# Walking a Nanobody Across a Helical Surface of a Klebsiella Aldolase-Family Protein

The target is a class II aldolase/adducin family protein from *Klebsiella pneumoniae*; the sequence shown may be one domain of it. The binder is a nanobody, a single antibody domain that meets its target mainly through three loops, CDR1 to CDR3. Residues are numbered sequentially along each chain, not by an antibody scheme.

Target sequence: ASDLLVLNADDESCAARPDVDATAWAIHGQIHQRLPDVRVVLHLHPVYTTSLACLATPQILPIDQNTARYFNRVAVDTLYGGMADTAAEGARLAGLLTDKRRLLMGNHGVLVTAPTIGEAFDDIWTLERACQILITAWSTGQPLKVL

Starting binder sequence: QVQLQESGGGLVMTGGSLRLSCAVSGRLSSNSIVAWFRQAPGKEREFVSGMLWDGSLAYSADSVKDRFTISRDKTKNTVYLQMNSLKPEDTAVYYCAAMDMSASLLSEELEDGLYWGQGTQVTVSS

The two are predicted to dock like this:
Amino acid sequence: ASDLLVLNADDESCAARPDVDATAWAIHGQIHQRLPDVRVVLHLHPVYTTSLACLATPQILPIDQNTARYFNRVAVDTLYGGMADTAAEGARLAGLLTDKRRLLMGNHGVLVTAPTIGEAFDDIWTLERACQILITAWSTGQPLKVL
Amino acid sequence: QVQLQESGGGLVMTGGSLRLSCAVSGRLSSNSIVAWFRQAPGKEREFVSGMLWDGSLAYSADSVKDRFTISRDKTKNTVYLQMNSLKPEDTAVYYCAAMDMSASLLSEELEDGLYWGQGTQVTVSS
């Protein structure tokens, strides 16, 4: 059985859970099939992480210890858009998560994958803090001091 | 603005129980996350237990899941951590935290959406 969990911050009924819609189910199934050690998927729209996903070049640069944790460890999907073929979309997204357990979804939000829900909660918290630091530094308009 | 205030920490003997409280002032969306983390001296902060603000999902880390239960009193906007069968390794500062999904970047009210309490010390002695 799968312990995979999908949360959608823009849909309060999704948090009620037993009936994850067909799109989320197909994506969940493809991720679990391809990455069997992934037991938790969180999909959320945290403010700073989503803001990063809205940039033309949504890459976490290592400007401090928090952001350095995520440098080259977050996949980016710039092709996010509505999809009619949920199985193909699920397989495509799972492919992006093969080497990396986080996926920025362009103009949308983030997926975080983990073996346990505790790891997923900790990771989304830490990721959002890294994004907050990065977005805040970028908002000054000054050059970043990249490590 | 969301503010979090922990209480209920203290000194307790091995095998004892404590109930931590986190009073939430302000508004969280129903799909926001609230959680307890802890940090022992010399160790990194670790997840203890978490839930959705609407109460529909709760989860505790494997190391504590048989002993700790997270819950919420909707009438008081308060989140609890019931800690039973306490062990010396549970000694840590316990933090209440929230991730608010209703925050916005579109105004001068740019809020980080991440809130931490100041922590409450739990000390378990033998």

The site is built mostly from two helical stretches of the target. One carries V47, Y48 and S51; the other runs from I117 to S139 and includes F121, W125, E128, R129 and Q132. Loop residues such as L4 and P46, and strand residues V6 and L44, fill in the edges. It is a mixed surface: greasy and aromatic in the middle, with charged and polar groups nearby.

In the starting model, the binder's I33 (CDR1), F37 and W116 (framework), and A97, M99 and L114 (CDR3) all packed against the target's W125. Further along CDR3, L105 packed on V47, Y48 and S51, while D112 packed on Y48 and hydrogen-bonded to Q132.

Both the structures and the binding outcomes below are computed, and no experiment has yet checked them. Each mutant is compared with the template, meaning the best design so far.

## 1. L105T and L110W

The L105T, L110W mutant was predicted to be less able to bind the target, so the template was unchanged. In the template, the binder's L105 packed on the target's V47, Y48 and S51, while L110 only grazed Y48. The mutant's model did not settle into a trustworthy pose, so its new contacts are unknown. Threonine may have suited this spot poorly because it is more polar than leucine, but the bulky tryptophan arrived at the same time and the two effects cannot be separated.

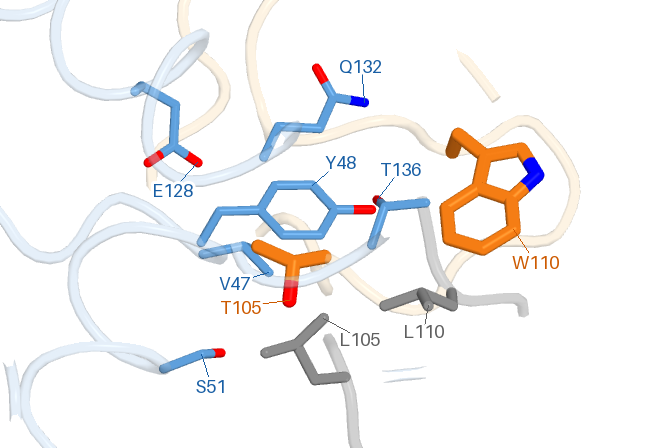
The binder's L105T and L110W mutations, old side chains gray and new ones orange, near the target's V47, Y48, S51 and Q132 in blue, with the variant laid onto the earlier design's pose. Throughout, dashed lines are the polar contacts of just the one model drawn; the description keeps to bonds found in a majority of the models.

## 2. I33N and Y59V

The I33N, Y59V mutant was likely to bind the target far less avidly than the template, by the model's estimate, and was not kept. The binder's I33, in CDR1, had packed on the target's F121 and W125; Y59, in CDR2, had packed on I117. No reliable placement emerged for either replacement. Asparagine is polar where isoleucine was greasy, and valine is much smaller than tyrosine, so both changes plausibly weakened hydrophobic packing. Their shares of the loss remain unknown.

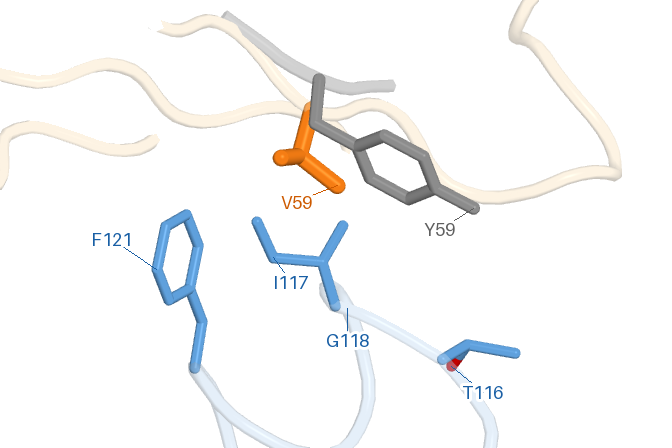
The binder's Y59V mutation beside the target's T116, I117, G118 and F121, with the variant laid onto the earlier design's pose.

## 3. A97I and L105M

With A97I and L105M included, the binder was expected to underperform the template by a wide margin, and the template stayed as it was. Both positions lie in CDR3. The binder's A97 had packed on the target's W125, and L105 on V47, Y48 and S51. The mutant's interface could not be modelled with confidence. Isoleucine is bulkier than alanine and may have crowded W125, but the paired change at L105 prevents a firm assignment.

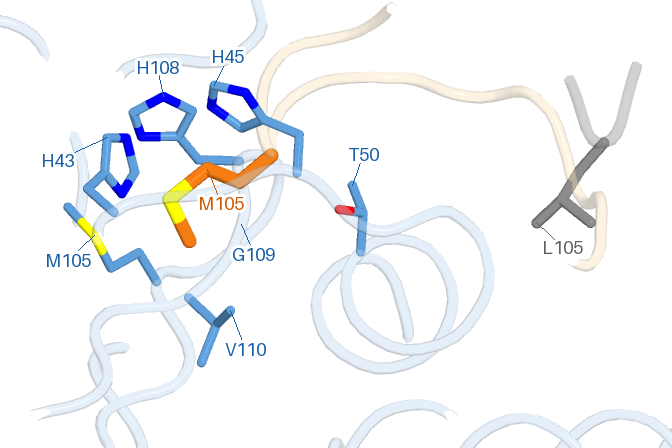
The binder's L105M mutation near the target's H45, T50, H108 and the target's own M105, with the variant laid onto the earlier design's pose.

## 4. L52M

Note on L52M: predicted binding went down, and the template was retained. The binder's L52, in CDR2, had made only slight contact with the target's R17. The mutant gave no dependable pose. Methionine is also hydrophobic, though more flexible, and the known contacts do not explain the loss.

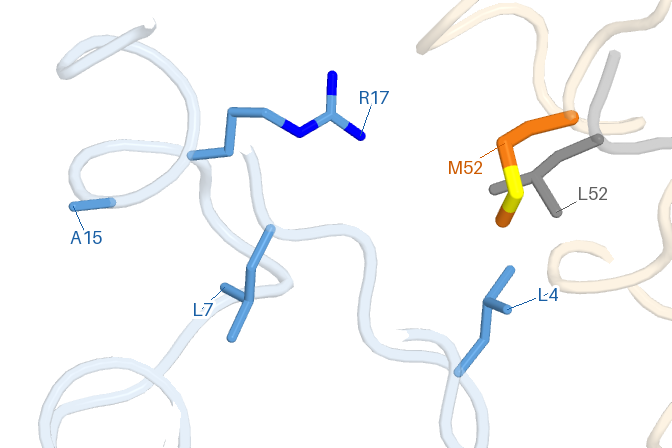
The binder's L52M mutation with the target's L4, L7, A15 and R17.

## 5. A98Q and E111M

Given A98Q and E111M, the mutant was expected to fall short of the template in binding the target, and neither mutation was carried forward. In CDR3, the binder's A98 had lightly touched the target's W125, and E111 had lightly touched Y48. Where the new side chains would sit was left unresolved. Together the mutations enlarged a small residue and removed a negative charge, but such light contacts do not show which change mattered.

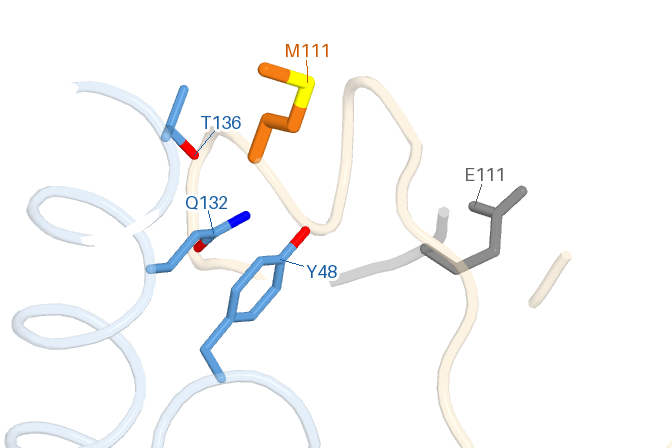
The binder's E111M mutation near the target's Y48, Q132 and T136, with the variant laid onto the earlier design's pose.

## 6. S30T and I33A

The S30T, I33A mutant was predicted to leave the binder less able to bind the target, and the template again stood. Both residues belong to CDR1. The binder's S30 had no steady partner on the target, whereas I33 packed on F121 and W125. The new contacts could not be read with confidence. Alanine is much smaller than isoleucine, so a loss of greasy surface against those aromatics is a reasonable inference, though S30T was not tested separately.

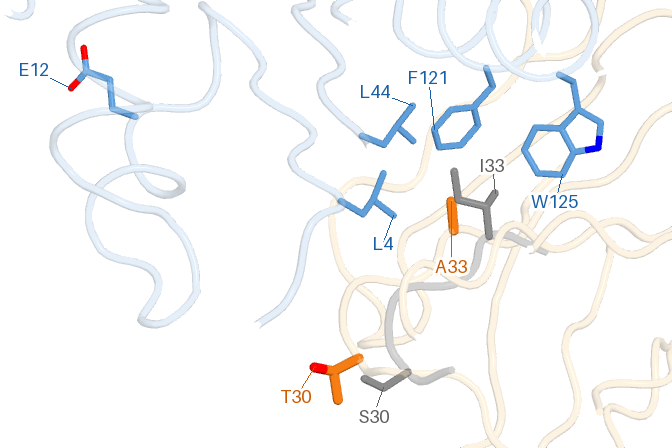
The binder's S30T and I33A mutations near the target's L4, E12, F121 and W125.

## 7. M99I and L105S

The M99I, L105S mutant was likely to bind the target less avidly than the template, according to the prediction, and was set aside. The binder's M99 had reached four target residues, P46, I124, W125 and E128, while L105 had packed on V47, Y48 and S51. The replacements had no well-defined pose. Isoleucine is shorter than methionine, and serine is smaller and more polar than leucine; either change could have cost packing.

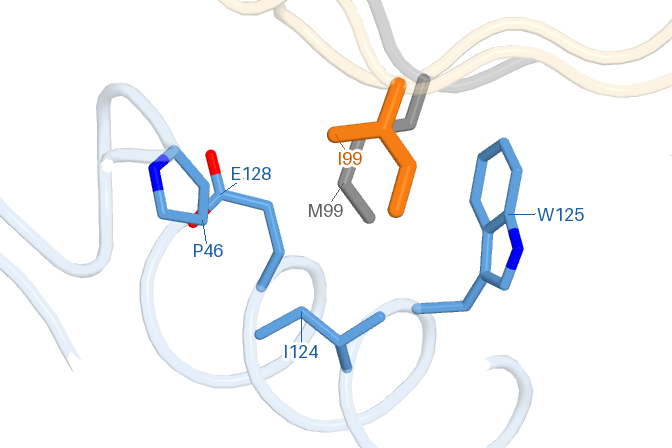
The binder's M99I mutation with the target's P46, I124, W125 and E128.

## 8. G50R

With G50R included, the binder was predicted to underperform the template badly, so glycine was kept. The binder's G50, in CDR2, had sat close to the target's F121 with only slight contact. The model offered no firm position for the arginine. A large, positively charged side chain probably fitted poorly where there had been almost no side chain at all.

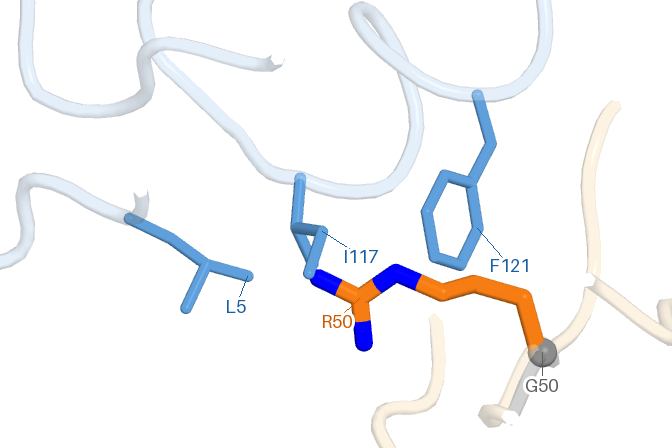
The binder's G50R mutation near the target's L5, I117 and F121, with the variant laid onto the earlier design's pose.

## 9. S56T and D112L

Note on S56T with D112L: predicted binding went down, and both original residues stayed. The binder's S56, in CDR2, had merely brushed the target's R17. In CDR3, D112 had packed on Y48 and hydrogen-bonded to Q132. The mutant's contacts were too uncertain to interpret. Leucine cannot replace aspartate's charge or polarity, which may have mattered beside Q132, but S56T came along with it.

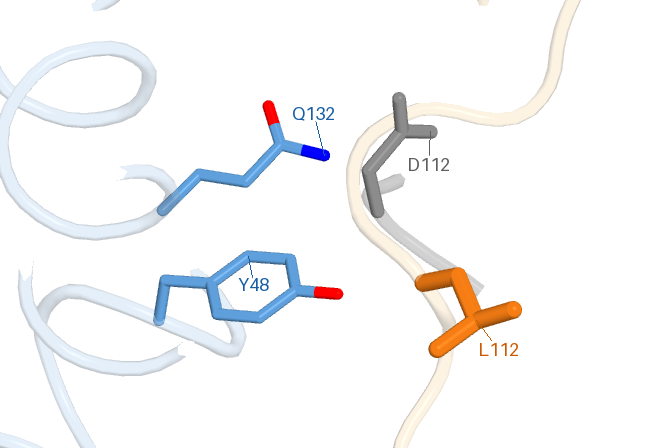
The binder's D112L mutation with the target's Y48 and Q132.

## 10. N31T and L114Y

Given N31T and L114Y, the mutant was expected to fall short of the template in binding the target, and it was not adopted. The binder's N31, in CDR1, had no steady target contact. L114, in CDR3, had packed on W125, E128 and R129. No convincing arrangement was found for the mutant. Tyrosine is larger than leucine and carries a polar hydroxyl, so it may have disturbed that packing, although N31T cannot be excluded as a contributor.

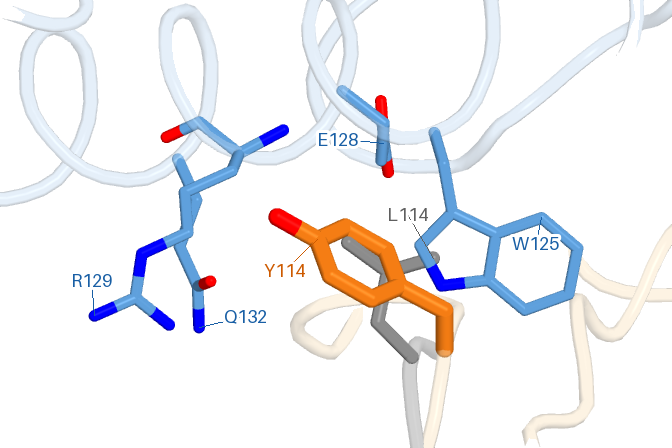
The binder's L114Y mutation near the target's W125, E128, R129 and Q132, with the variant laid onto the earlier design's pose.

## 11. I33L

The I33L mutant was predicted to leave the binder better able to bind the target, and L33 entered the template. The binder's I33 had packed on the target's F121 and W125; L33 packed on W125 alone. Leucine preserves the size and greasiness of isoleucine with a different shape, but the shorter contact list does not explain the improvement.

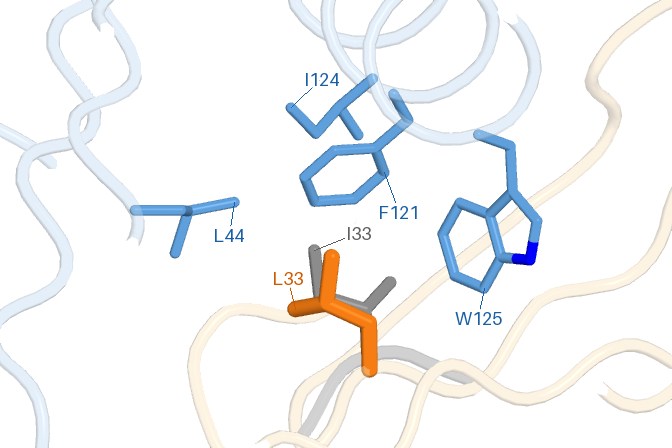
The binder's I33L mutation with the target's L44, F121, I124 and W125.

## 12. L57V and L105P

The L57V, L105P mutant was likely to bind the target far more avidly than the template, by prediction, and both mutations were carried forward. In CDR2, the binder's L57 had grazed the target's R17, and V57 now grazed D19. In CDR3, L105 had packed on V47 and Y48, while P105 made only light contact with V47 and S51.

The whole pose shifted. The binder's F47 gained a backbone hydrogen bond to D122, and Y59 now packed on F121; in exchange, M99 lost its packing on I124 and D112 its packing on Y48. The gain may therefore have come from the new arrangement rather than from the mutated side chains' own contacts. The two mutations cannot be credited separately.

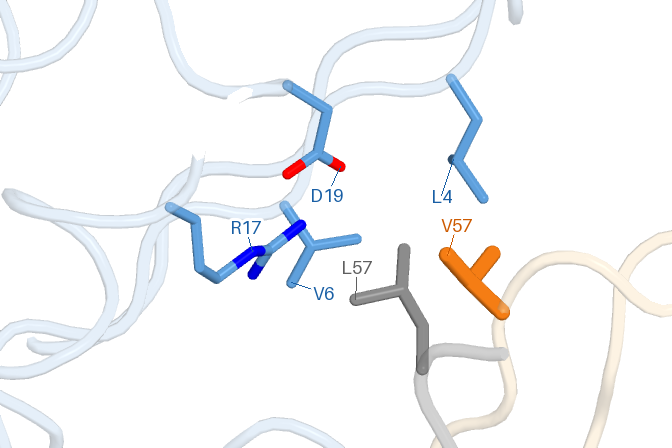
The binder's L57V mutation with the target's L4, V6, R17 and D19.

## 13. S104T and E109D

With S104T and E109D included, the binder was predicted to outbind the template, and both mutations were kept. Neither CDR3 position had a steady target contact before or after. Nearby, however, the binder's P105 now packed on V47 and Y48, and L106 packed on S139. An indirect effect through these neighbors is plausible, but the model does not show which mutation, if either alone, was responsible.

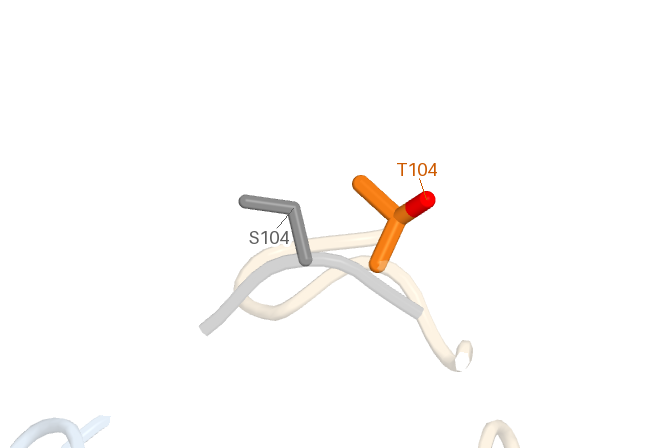
The binder's S104T mutation, with the old binder laid onto the new pose and no target residue close enough to be drawn.

## 14. L106I

Note on L106I: predicted binding stayed about the same, so the template kept L106. In CDR3, the binder's L106 had packed on the target's I135 and S139; I106 packed on S139 only. Elsewhere, Y59 gained packing on L4, and the backbones of T104 and L110 gained hydrogen bonds to Y48 and R129. These gains and the lost contact with I135 may have roughly balanced.

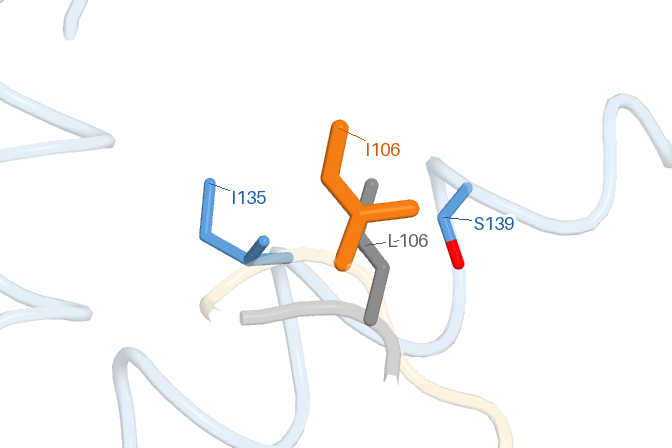
The binder's L106I mutation with the target's I135 and S139.

## 15. M99L

Given M99L, the mutant was expected to fall far short of the template in binding the target, and M99 was retained. This CDR3 methionine had packed on the target's P46, W125 and E128. L99 kept only W125, and D112 lost its backbone hydrogen bond to Q132. Leucine is also greasy but shorter, so the likely problem was reach rather than polarity.

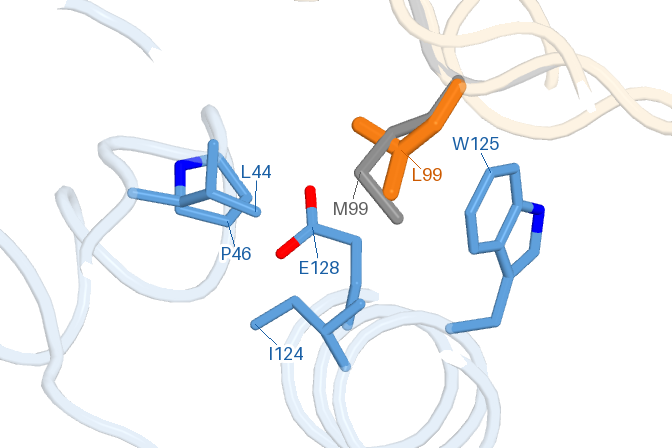
The binder's M99L mutation with the target's P46, I124, W125 and E128.

## 16. N31Y and D112Y

The N31Y, D112Y mutant was predicted to leave the binder far less able to bind the target, and neither mutation was accepted. In CDR1, the binder's N31 had grazed D3, while Y31 packed on D3 and D19. In CDR3, D112 lost its backbone hydrogen bond to Q132, and Y112 made only light contact with Y48. The pose shifted, and P105 lost its packing on Y48 and L106 its packing on S139. The new CDR1 contacts apparently did not make up for the CDR3 losses, though the pairing hides each mutation's share.

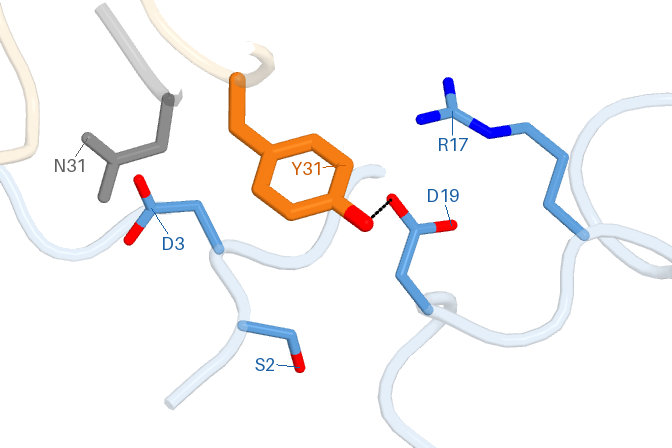
The binder's N31Y mutation with the target's S2, D3, R17 and D19.

## The best design

The best predicted binder was the S104T, E109D mutant, which also carried I33L, L57V and L105P. It was predicted to bind far better than the starting design, with a confidently modelled interface.

Final binder sequence: QVQLQESGGGLVMTGGSLRLSCAVSGRLSSNSLVAWFRQAPGKEREFVSGMLWDGSVAYSADSVKDRFTISRDKTKNTVYLQMNSLKPEDTAVYYCAAMDMSATPLSEDLEDGLYWGQGTQVTVSS

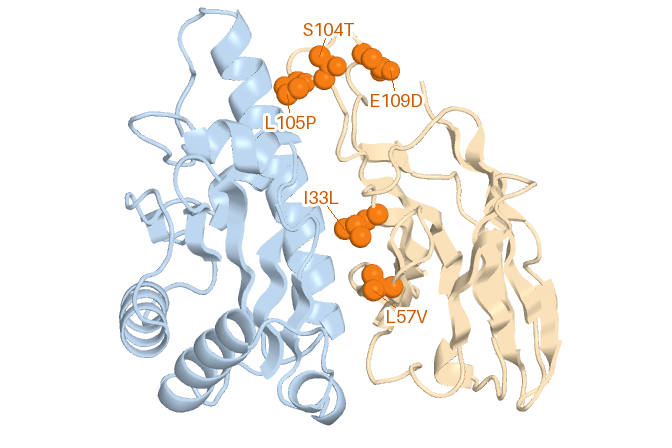
The whole final complex, with the target in pale blue, the binder in pale orange, and the side chains that differ from the start as orange spheres.

## What this target wants from a binder

The predictions favor a greasy cluster around the target's W125. In the final model, the binder's L33, A35, F37, A97, M99 and W116 all pack there. At position 33, leucine was favored over isoleucine, while the mutants carrying asparagine or alanine did worse, each alongside another mutation. At position 99, methionine is the safest choice: leucine alone was predicted to be much worse, and isoleucine also lost ground in a pair. A small residue at 97 and a leucine at 114 are sensible defaults, but their alternatives were tested only in combination.

Around the target's V47 and Y48, proline at binder position 105 belonged to the favored combination. Threonine, methionine and serine appeared there only in losing pairs, in an earlier pose. Next door, either leucine or isoleucine at 106 appears acceptable against S139. Keeping D112 is prudent, since its backbone meets Q132 and both mutants that replaced it did worse, though never on its own.

In CDR2, the model favors F121 and I117 being met by a large aromatic such as Y59, whose only tested replacement came with I33N. Glycine should stay at position 50, where arginine was strongly disfavored, and leucine at 52, where even methionine was predicted to weaken binding. The broader lesson is to protect the hydrophobic center, avoid forcing bulk or charge into its tight spots, and judge a loop mutation by what its neighbors do as well as by what it touches.